Antibody Fv variants against a Streptomyces ArsR/SmtB regulator

The target is a metalloregulator ArsR/SmtB family transcription factor from Streptomyces, possibly a single domain of it.

Target sequence: MDAQQTRAAVAVLKALADPTRFTVLWELGRGERPVGELAELAGVQVAAVSQHLARLRSAGLVVSRREGTRIYYRAAGDHVRALLEDAFLVAGAVADSPGARRRPGPDA

Starting heavy (HC) and light (LC) chains, each numbered sequentially: VH: QVQLVQSGAEVKKPGASVKVSCKASGYTLTDHYMHWVRQAPGQGLEWVGWIKPSVGGTFYAQKFRGRVTMTRDTSISTAYMELSRLRSDDTAVYYCARGQSDSLFTMDVLDPWGRGTLVTVSS VL: QAVLTQPPSVSGAPGQRVTISCTGSSSKTIKWWAVHWYQQLPGTAPKLLIYENNKRPSGVPDRFSGSKSGTSASLAITGLQAEDEADYYCQSVVGMKFELVFGGGTQLTVL

Folding the sequences together gives this model.
Amino acid sequence: MDAQQTRAAVAVLKALADPTRFTVLWELGRGERPVGELAELAGVQVAAVSQHLARLRSAGLVVSRREGTRIYYRAAGDHVRALLEDAFLVAGAVADSPGARRRPGPDA
Amino acid sequence: QVQLVQSGAEVKKPGASVKVSCKASGYTLTDHYMHWVRQAPGQGLEWVGWIKPSVGGTFYAQKFRGRVTMTRDTSISTAYMELSRLRSDDTAVYYCARGQSDSLFTMDVLDPWGRGTLVTVSS
Amino acid sequence: QAVLTQPPSVSGAPGQRVTISCTGSSSKTIKWWAVHWYQQLPGTAPKLLIYENNKRPSGVPDRFSGSKSGTSASLAITGLQAEDEADYYCQSVVGMKFELVFGGGTQLTVL
Repeated sequence: MDAQQTRAAVAVLKALADPTRFTVLWELGRGERPVGELAELAGVQVAAVSQHLARLRSAGLVVSRREGTRIYYRAAGDHVRALLEDAFLVAGAVADSPGARRRPGPDA
Repeated sequence: QVQLVQSGAEVKKPGASVKVSCKASGYTLTDHYMHWVRQAPGQGLEWVGWIKPSVGGTFYAQKFRGRVTMTRDTSISTAYMELSRLRSDDTAVYYCARGQSDSLFTMDVLDPWGRGTLVTVSS
Repeated sequence: QAVLTQPPSVSGAPGQRVTISCTGSSSKTIKWWAVHWYQQLPGTAPKLLIYENNKRPSGVPDRFSGSKSGTSASLAITGLQAEDEADYYCQSVVGMKFELVFGGGTQLTVL
């Protein structure tokens, strides 16, 4: 992997390194949505979600289309959904690792 | 045809553990999430958790975390659920049920279901 | 508090139409996620009846139908038959937790 490929991969991971952006992208993995619905789902204002969408778009993780006066967003493809799934599964495995947290004594 | 064949009924004392098996046939085990759902006598359905058999990743309902372990053996197309530190209110029929795909985003339709394994916990 | 609420029981005579409601206690379930329905005949495992709100798997008669609007979903059974006497469960998912959730179940009695 050359240096440009490394920077691009890191940029994708940095785009996901925010709980709100992760949540927004996850909801788009479930289906196409307009900005207003994403704001409601994430519990934030439209301006805030629009900033998050701009960062996700810059990283190539979402695409948009216009239908009339509304703009709809969706995850860029199945590879983005797979990335989200793997992040979730890896996080679960890390949480269960011996060094991740102190286990209480043997179950009494 | 797709079938899920579960192990037989079990009687356990409080504090013991039980391990229920679910053998898949008619499809490739690793192509679908597997769910476990229980039903206490006269009660409704309660989701216990899922396993992704291709990689062994799991997710458990909050109520069962720390007491349930889901595993699989792909060489014999079998999923397992083990529940420890049993209590009388763990008495239920335990079902395995196949998710519709190997994608976390499309795994929530359950078809088919096993016939269930009765686990009775009594003193 | 139950996430999906169903009436405990409904009844109807043969040939009639009955409906079973499934209401989400949070907009983060039914409003945003699909609802599926299962039939459980006495002494048997549940069987998939309706998926993705309104789709019927092969072998399910068209007298069974589903719909969803807002935070509420509905299963309708037309031309009610004696063999429809069963428990019916709605099911969805809870937010990003990837937890499946079932309604409490509805016992259908055919009079």

All structures and binding changes here come from computed predictions of each variant's interface, and none is measured.

The first candidate, HC p.Phe105Ile in CDR-H3, is expected to reduce affinity sharply. HC Phe105 lies against target Trp26, Gly29, Arg30, Arg81 and Leu84, and with isoleucine the complex cannot be modelled reliably. A broad ring probably spans these separate stretches of the target better than a smaller, branched side chain.

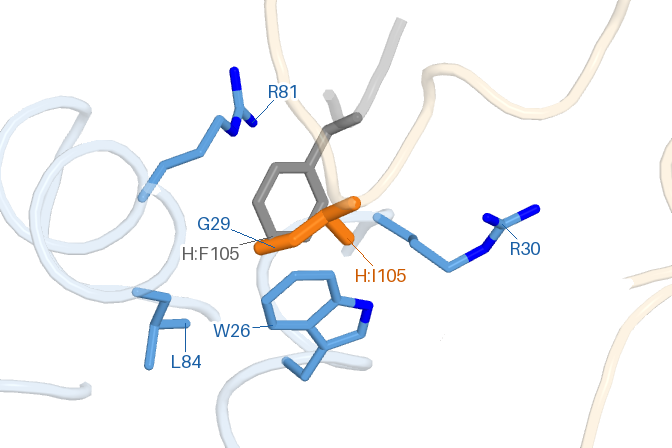
HC p.Phe105Ile is shown with the old side chain in gray, the new one in orange, and target Trp26, Gly29, Arg30, Arg81 and Leu84 in blue. Here and below, any dashes link polar atoms that lie close in one sampled model; the text goes by what most predictions agree on, which may be fewer bonds.

HC p.Lys52Tyr, in CDR-H2, is also expected to reduce affinity greatly. The lysine forms a salt bridge with target Glu85, while the tyrosine variant has no dependable binding arrangement. Loss of the positive charge is a likely cause.

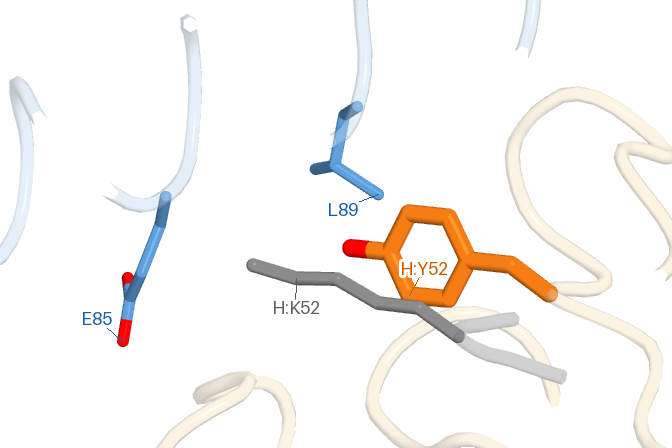
HC p.Lys52Tyr is shown with target Glu85 and Leu89.

In CDR-L1, LC p.Trp32Phe is expected to enhance affinity. Phenylalanine keeps the tryptophan's contacts with target Glu37, Glu40 and Leu41 and adds a backbone hydrogen bond to target Arg33. The smaller ring may let the loop settle more closely while still covering the helix. This candidate becomes the parent sequence, the best so far and the basis for the next comparison.

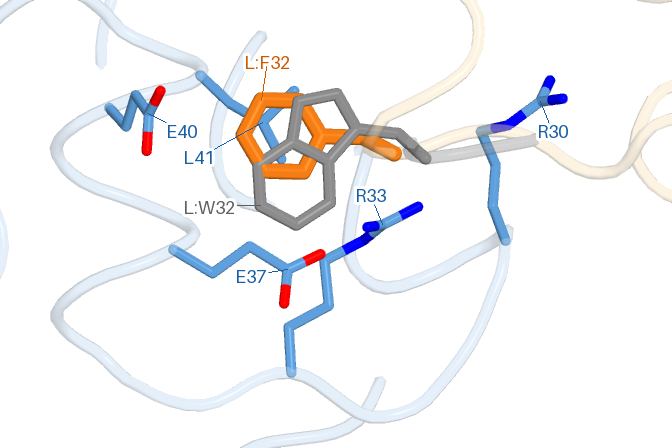
LC p.Trp32Phe is shown with target Arg30, Arg33, Glu37, Glu40 and Leu41.

A large reduction in affinity is expected from the neighbouring change, LC p.Lys31Gly. Glycine cannot make the lysine's salt bridge to target Glu40, and the placement of the Fv becomes uncertain. The missing charge probably matters, and a more flexible loop may add to the cost.

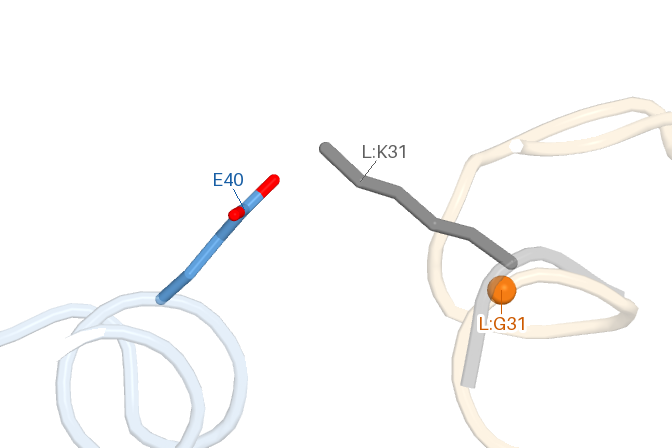
LC p.Lys31Gly is laid onto the parent's pose, with target Glu40.

LC p.Trp33Tyr, also in CDR-L1, is expected to enhance affinity and joins the parent sequence. The tryptophan hydrogen-bonds to target Glu27 and rests against Arg30 and Leu41. Tyrosine keeps the hydrogen bond and leans on Glu27 instead. In CDR-L3, LC Lys97 now meets target Arg30, while LC Phe98 leaves it and LC Met96 leaves target Thr23. The slimmer polar ring may fit better beside Glu27, though the surrounding rearrangement could also contribute.

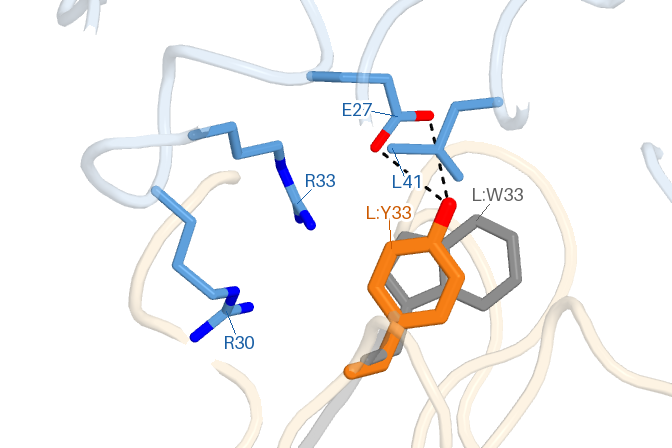
LC p.Trp33Tyr is shown with target Glu27, Arg30, Arg33 and Leu41.

The CDR-L3 change LC p.Phe98Val is expected to enhance affinity and is carried forward. Phenylalanine touches target Trp26 and Phe88, whereas valine touches only Phe88. The contacts do not explain the gain, although relief of crowding is possible.

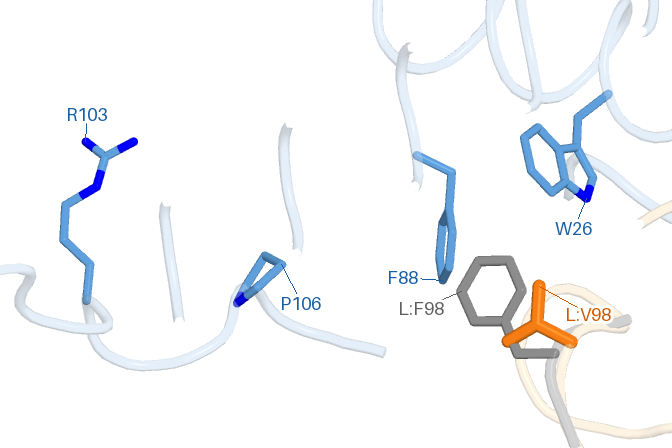
LC p.Phe98Val is shown with target Trp26, Phe88, Arg103 and Pro106.

With LC p.Lys31Arg, affinity is expected to stay about the same, and the parent sequence keeps lysine. Arginine preserves the salt bridge to target Glu40. Packing is lost from HC Phe105 and LC Val93 to target Arg30, and from LC Lys97 to target Glu27, at no evident cost. Taken with the glycine candidate, this suggests that the position needs a positive side chain, and that either one serves.

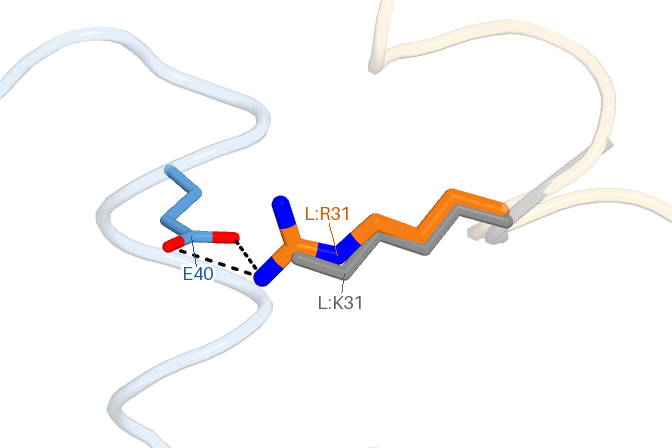
LC p.Lys31Arg is shown with target Glu40.

HC p.Leu104Phe, in CDR-H3, is expected to reduce affinity. Leucine sits among target Trp26, Glu85 and Phe88 and makes a backbone hydrogen bond to Glu85. Phenylalanine loses that bond and the Phe88 contact. LC Val93 also parts from target Arg30, and LC Lys97 loses its packing and salt bridge with target Glu27. The rigid ring seems a poorer shape for this space.

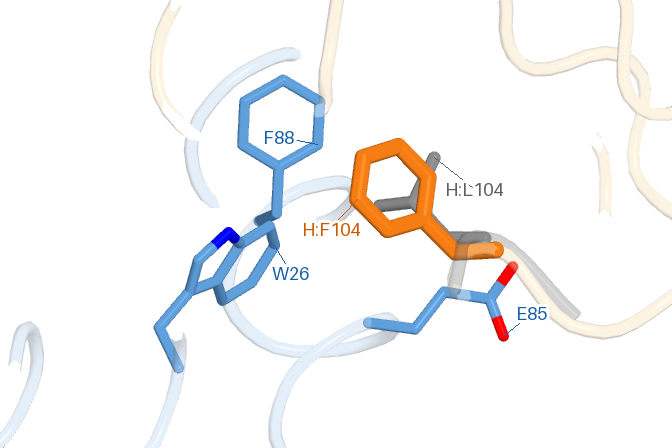
HC p.Leu104Phe is shown with target Trp26, Glu85 and Phe88.

Reduced affinity is also expected for LC p.Phe32Gly. The backbone hydrogen bond to target Arg33 survives, but contact with Glu37, Glu40 and Leu41 goes with the ring. LC Tyr33 picks up target Arg30 and Leu41, LC Met96 trades its backbone hydrogen bond to target Trp26 for contact with Thr23, and LC Lys97 disengages from target Glu27. These adjustments apparently cannot replace the ring's cover of the helix.

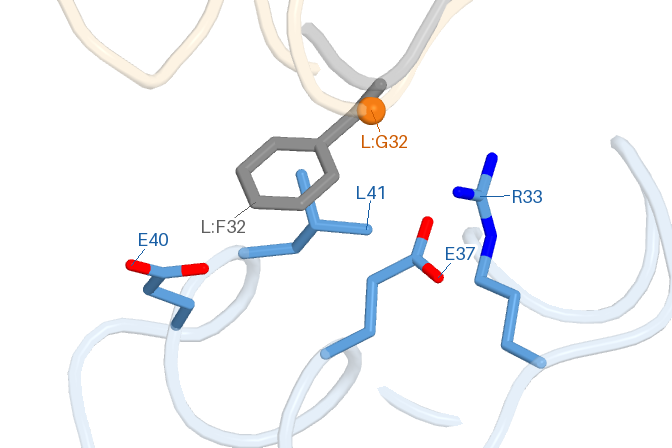
LC p.Phe32Gly is shown with target Arg33, Glu37, Glu40 and Leu41.

HC p.Leu104Arg is expected to reduce affinity severely. Arginine retains leucine's contacts with target Trp26 and Phe88 and its backbone hydrogen bond to Glu85, but no longer packs against Glu85. That glutamate loses its hydrogen bond with HC Tyr33, gains one with HC Ser103 and touches HC Phe105. No new salt bridge appears, so the charge may be partly buried among aromatic residues without compensation.

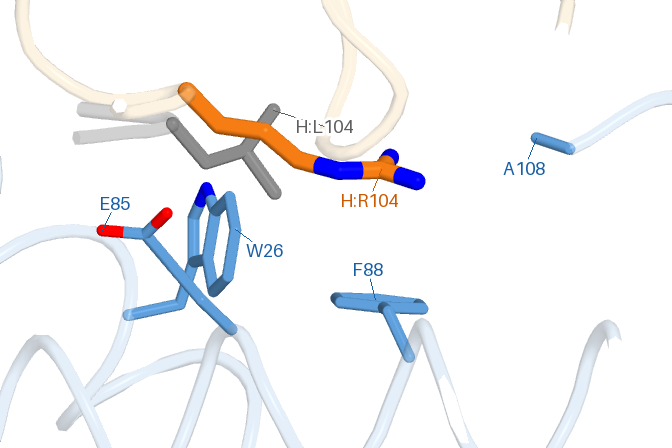
HC p.Leu104Arg is shown with target Trp26, Glu85, Phe88 and Ala108.

In CDR-H2, HC p.Phe59Trp is expected to leave affinity essentially unchanged and is not kept. Either ring rests on target Phe88. The Fv shifts, with LC Val98 reaching target Trp26 and LC Val93 leaving target Arg30, but the larger ring appears to offer no net benefit.

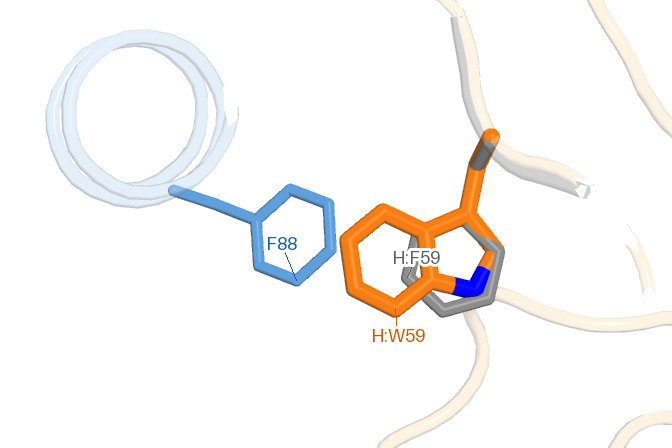
HC p.Phe59Trp is shown with target Phe88.

LC p.Lys97Gly, in CDR-L3, is expected to enhance affinity and enters the parent sequence. Lysine lies against target Glu27 and Arg30, with a salt bridge to the former and a backbone hydrogen bond to the latter. Glycine keeps only the backbone bond. However, target Arg30 gains a backbone hydrogen bond with HC Leu104 and contact with LC Tyr33, and LC Met96 returns to target Thr23. Removing the side chain may let the loops close around Arg30, outweighing the lost salt bridge.

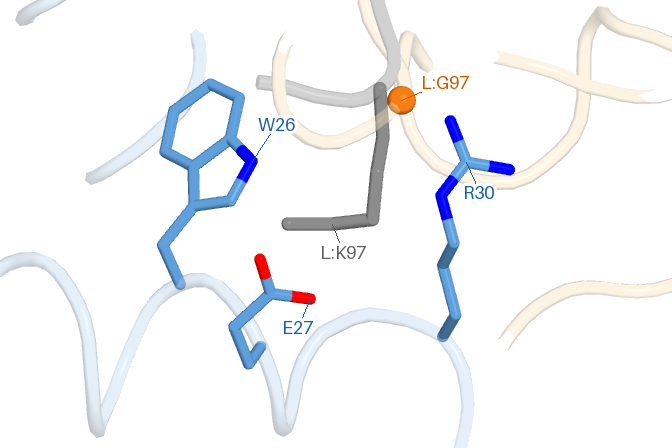
LC p.Lys97Gly is shown with target Trp26, Glu27 and Arg30.

The change LC p.Phe32Val is expected to reduce affinity. Valine keeps the backbone hydrogen bond to target Arg33 and the contacts with Glu37 and Leu41, but misses Glu40. Like glycine, it is probably too small to cover this helix face.

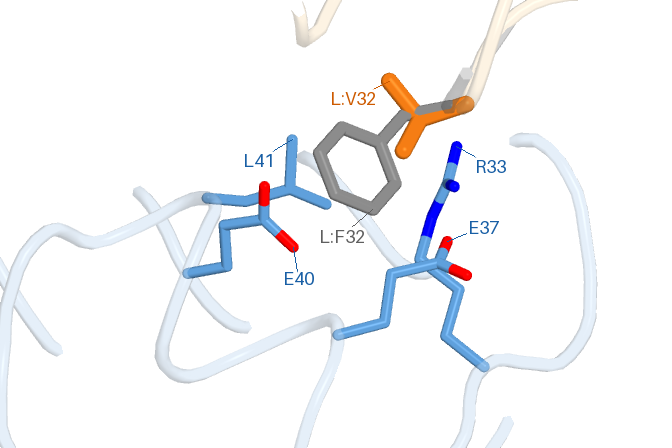
LC p.Phe32Val is shown with target Arg33, Glu37, Glu40 and Leu41.

For HC p.Lys52Phe, a steep reduction in affinity is expected. Lysine packs and pairs with target Glu85, whereas phenylalanine only grazes Leu89. HC Ser103 and HC Phe105 engage Glu85 and LC Val98 reaches target Trp26, but hydrogen bonds are lost from HC Tyr33 to Glu85 and from HC Leu104 to target Arg30. As with tyrosine, a neutral ring seems unable to replace the charge pair.

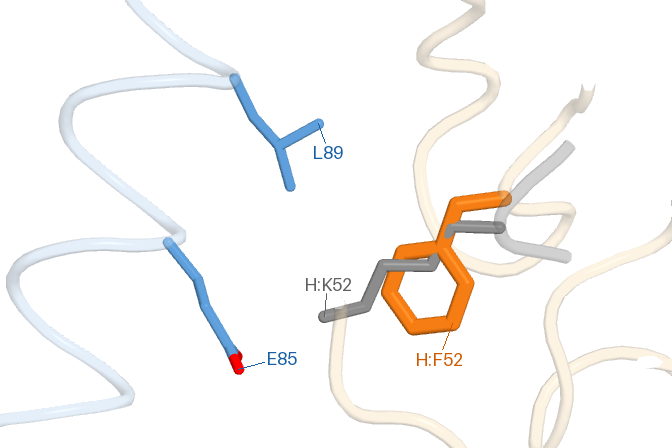
HC p.Lys52Phe is shown with target Glu85 and Leu89.

The best candidate overall combines LC p.Trp32Phe, p.Trp33Tyr, p.Lys97Gly and p.Phe98Val with the unchanged HC. Its interface is modelled with confidence, and the changes together are expected to enhance affinity greatly over the start.

Final sequences: VH: QVQLVQSGAEVKKPGASVKVSCKASGYTLTDHYMHWVRQAPGQGLEWVGWIKPSVGGTFYAQKFRGRVTMTRDTSISTAYMELSRLRSDDTAVYYCARGQSDSLFTMDVLDPWGRGTLVTVSS VL: QAVLTQPPSVSGAPGQRVTISCTGSSSKTIKFYAVHWYQQLPGTAPKLLIYENNKRPSGVPDRFSGSKSGTSASLAITGLQAEDEADYYCQSVVGMGVELVFGGGTQLTVL

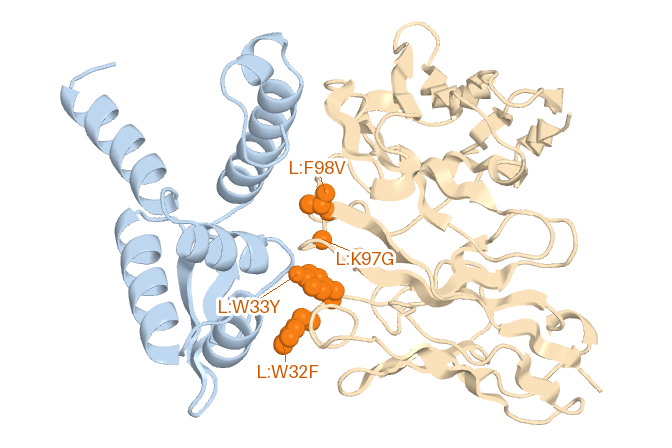
The whole final complex is shown with the target in pale blue, the Fv in pale orange, and side chains that differ from the start as orange spheres.

The predictions favor a hydrophobic centre flanked by positive charges. Around target Trp26, Leu84 and Phe88, they prefer phenylalanine at HC 105 and leucine at HC 104, while either phenylalanine or tryptophan serves at HC 59. Target Glu85 calls for lysine at HC 52, and target Glu40 for lysine or arginine at LC 31. HC Tyr33, HC Trp50, HC Asp108 and LC Met96 also contact the target, but no candidate varies them.

Elsewhere on the LC, the predictions favor less bulk: phenylalanine at 32 to cover the helix, tyrosine at 33 to hydrogen-bond with target Glu27, glycine at 97 beside target Arg30, and valine at 98 against target Phe88. They disfavor removing the charge at HC 52 or LC 31, replacing the ring at HC 105 or LC 32 with a smaller side chain, and putting phenylalanine or especially arginine at HC 104.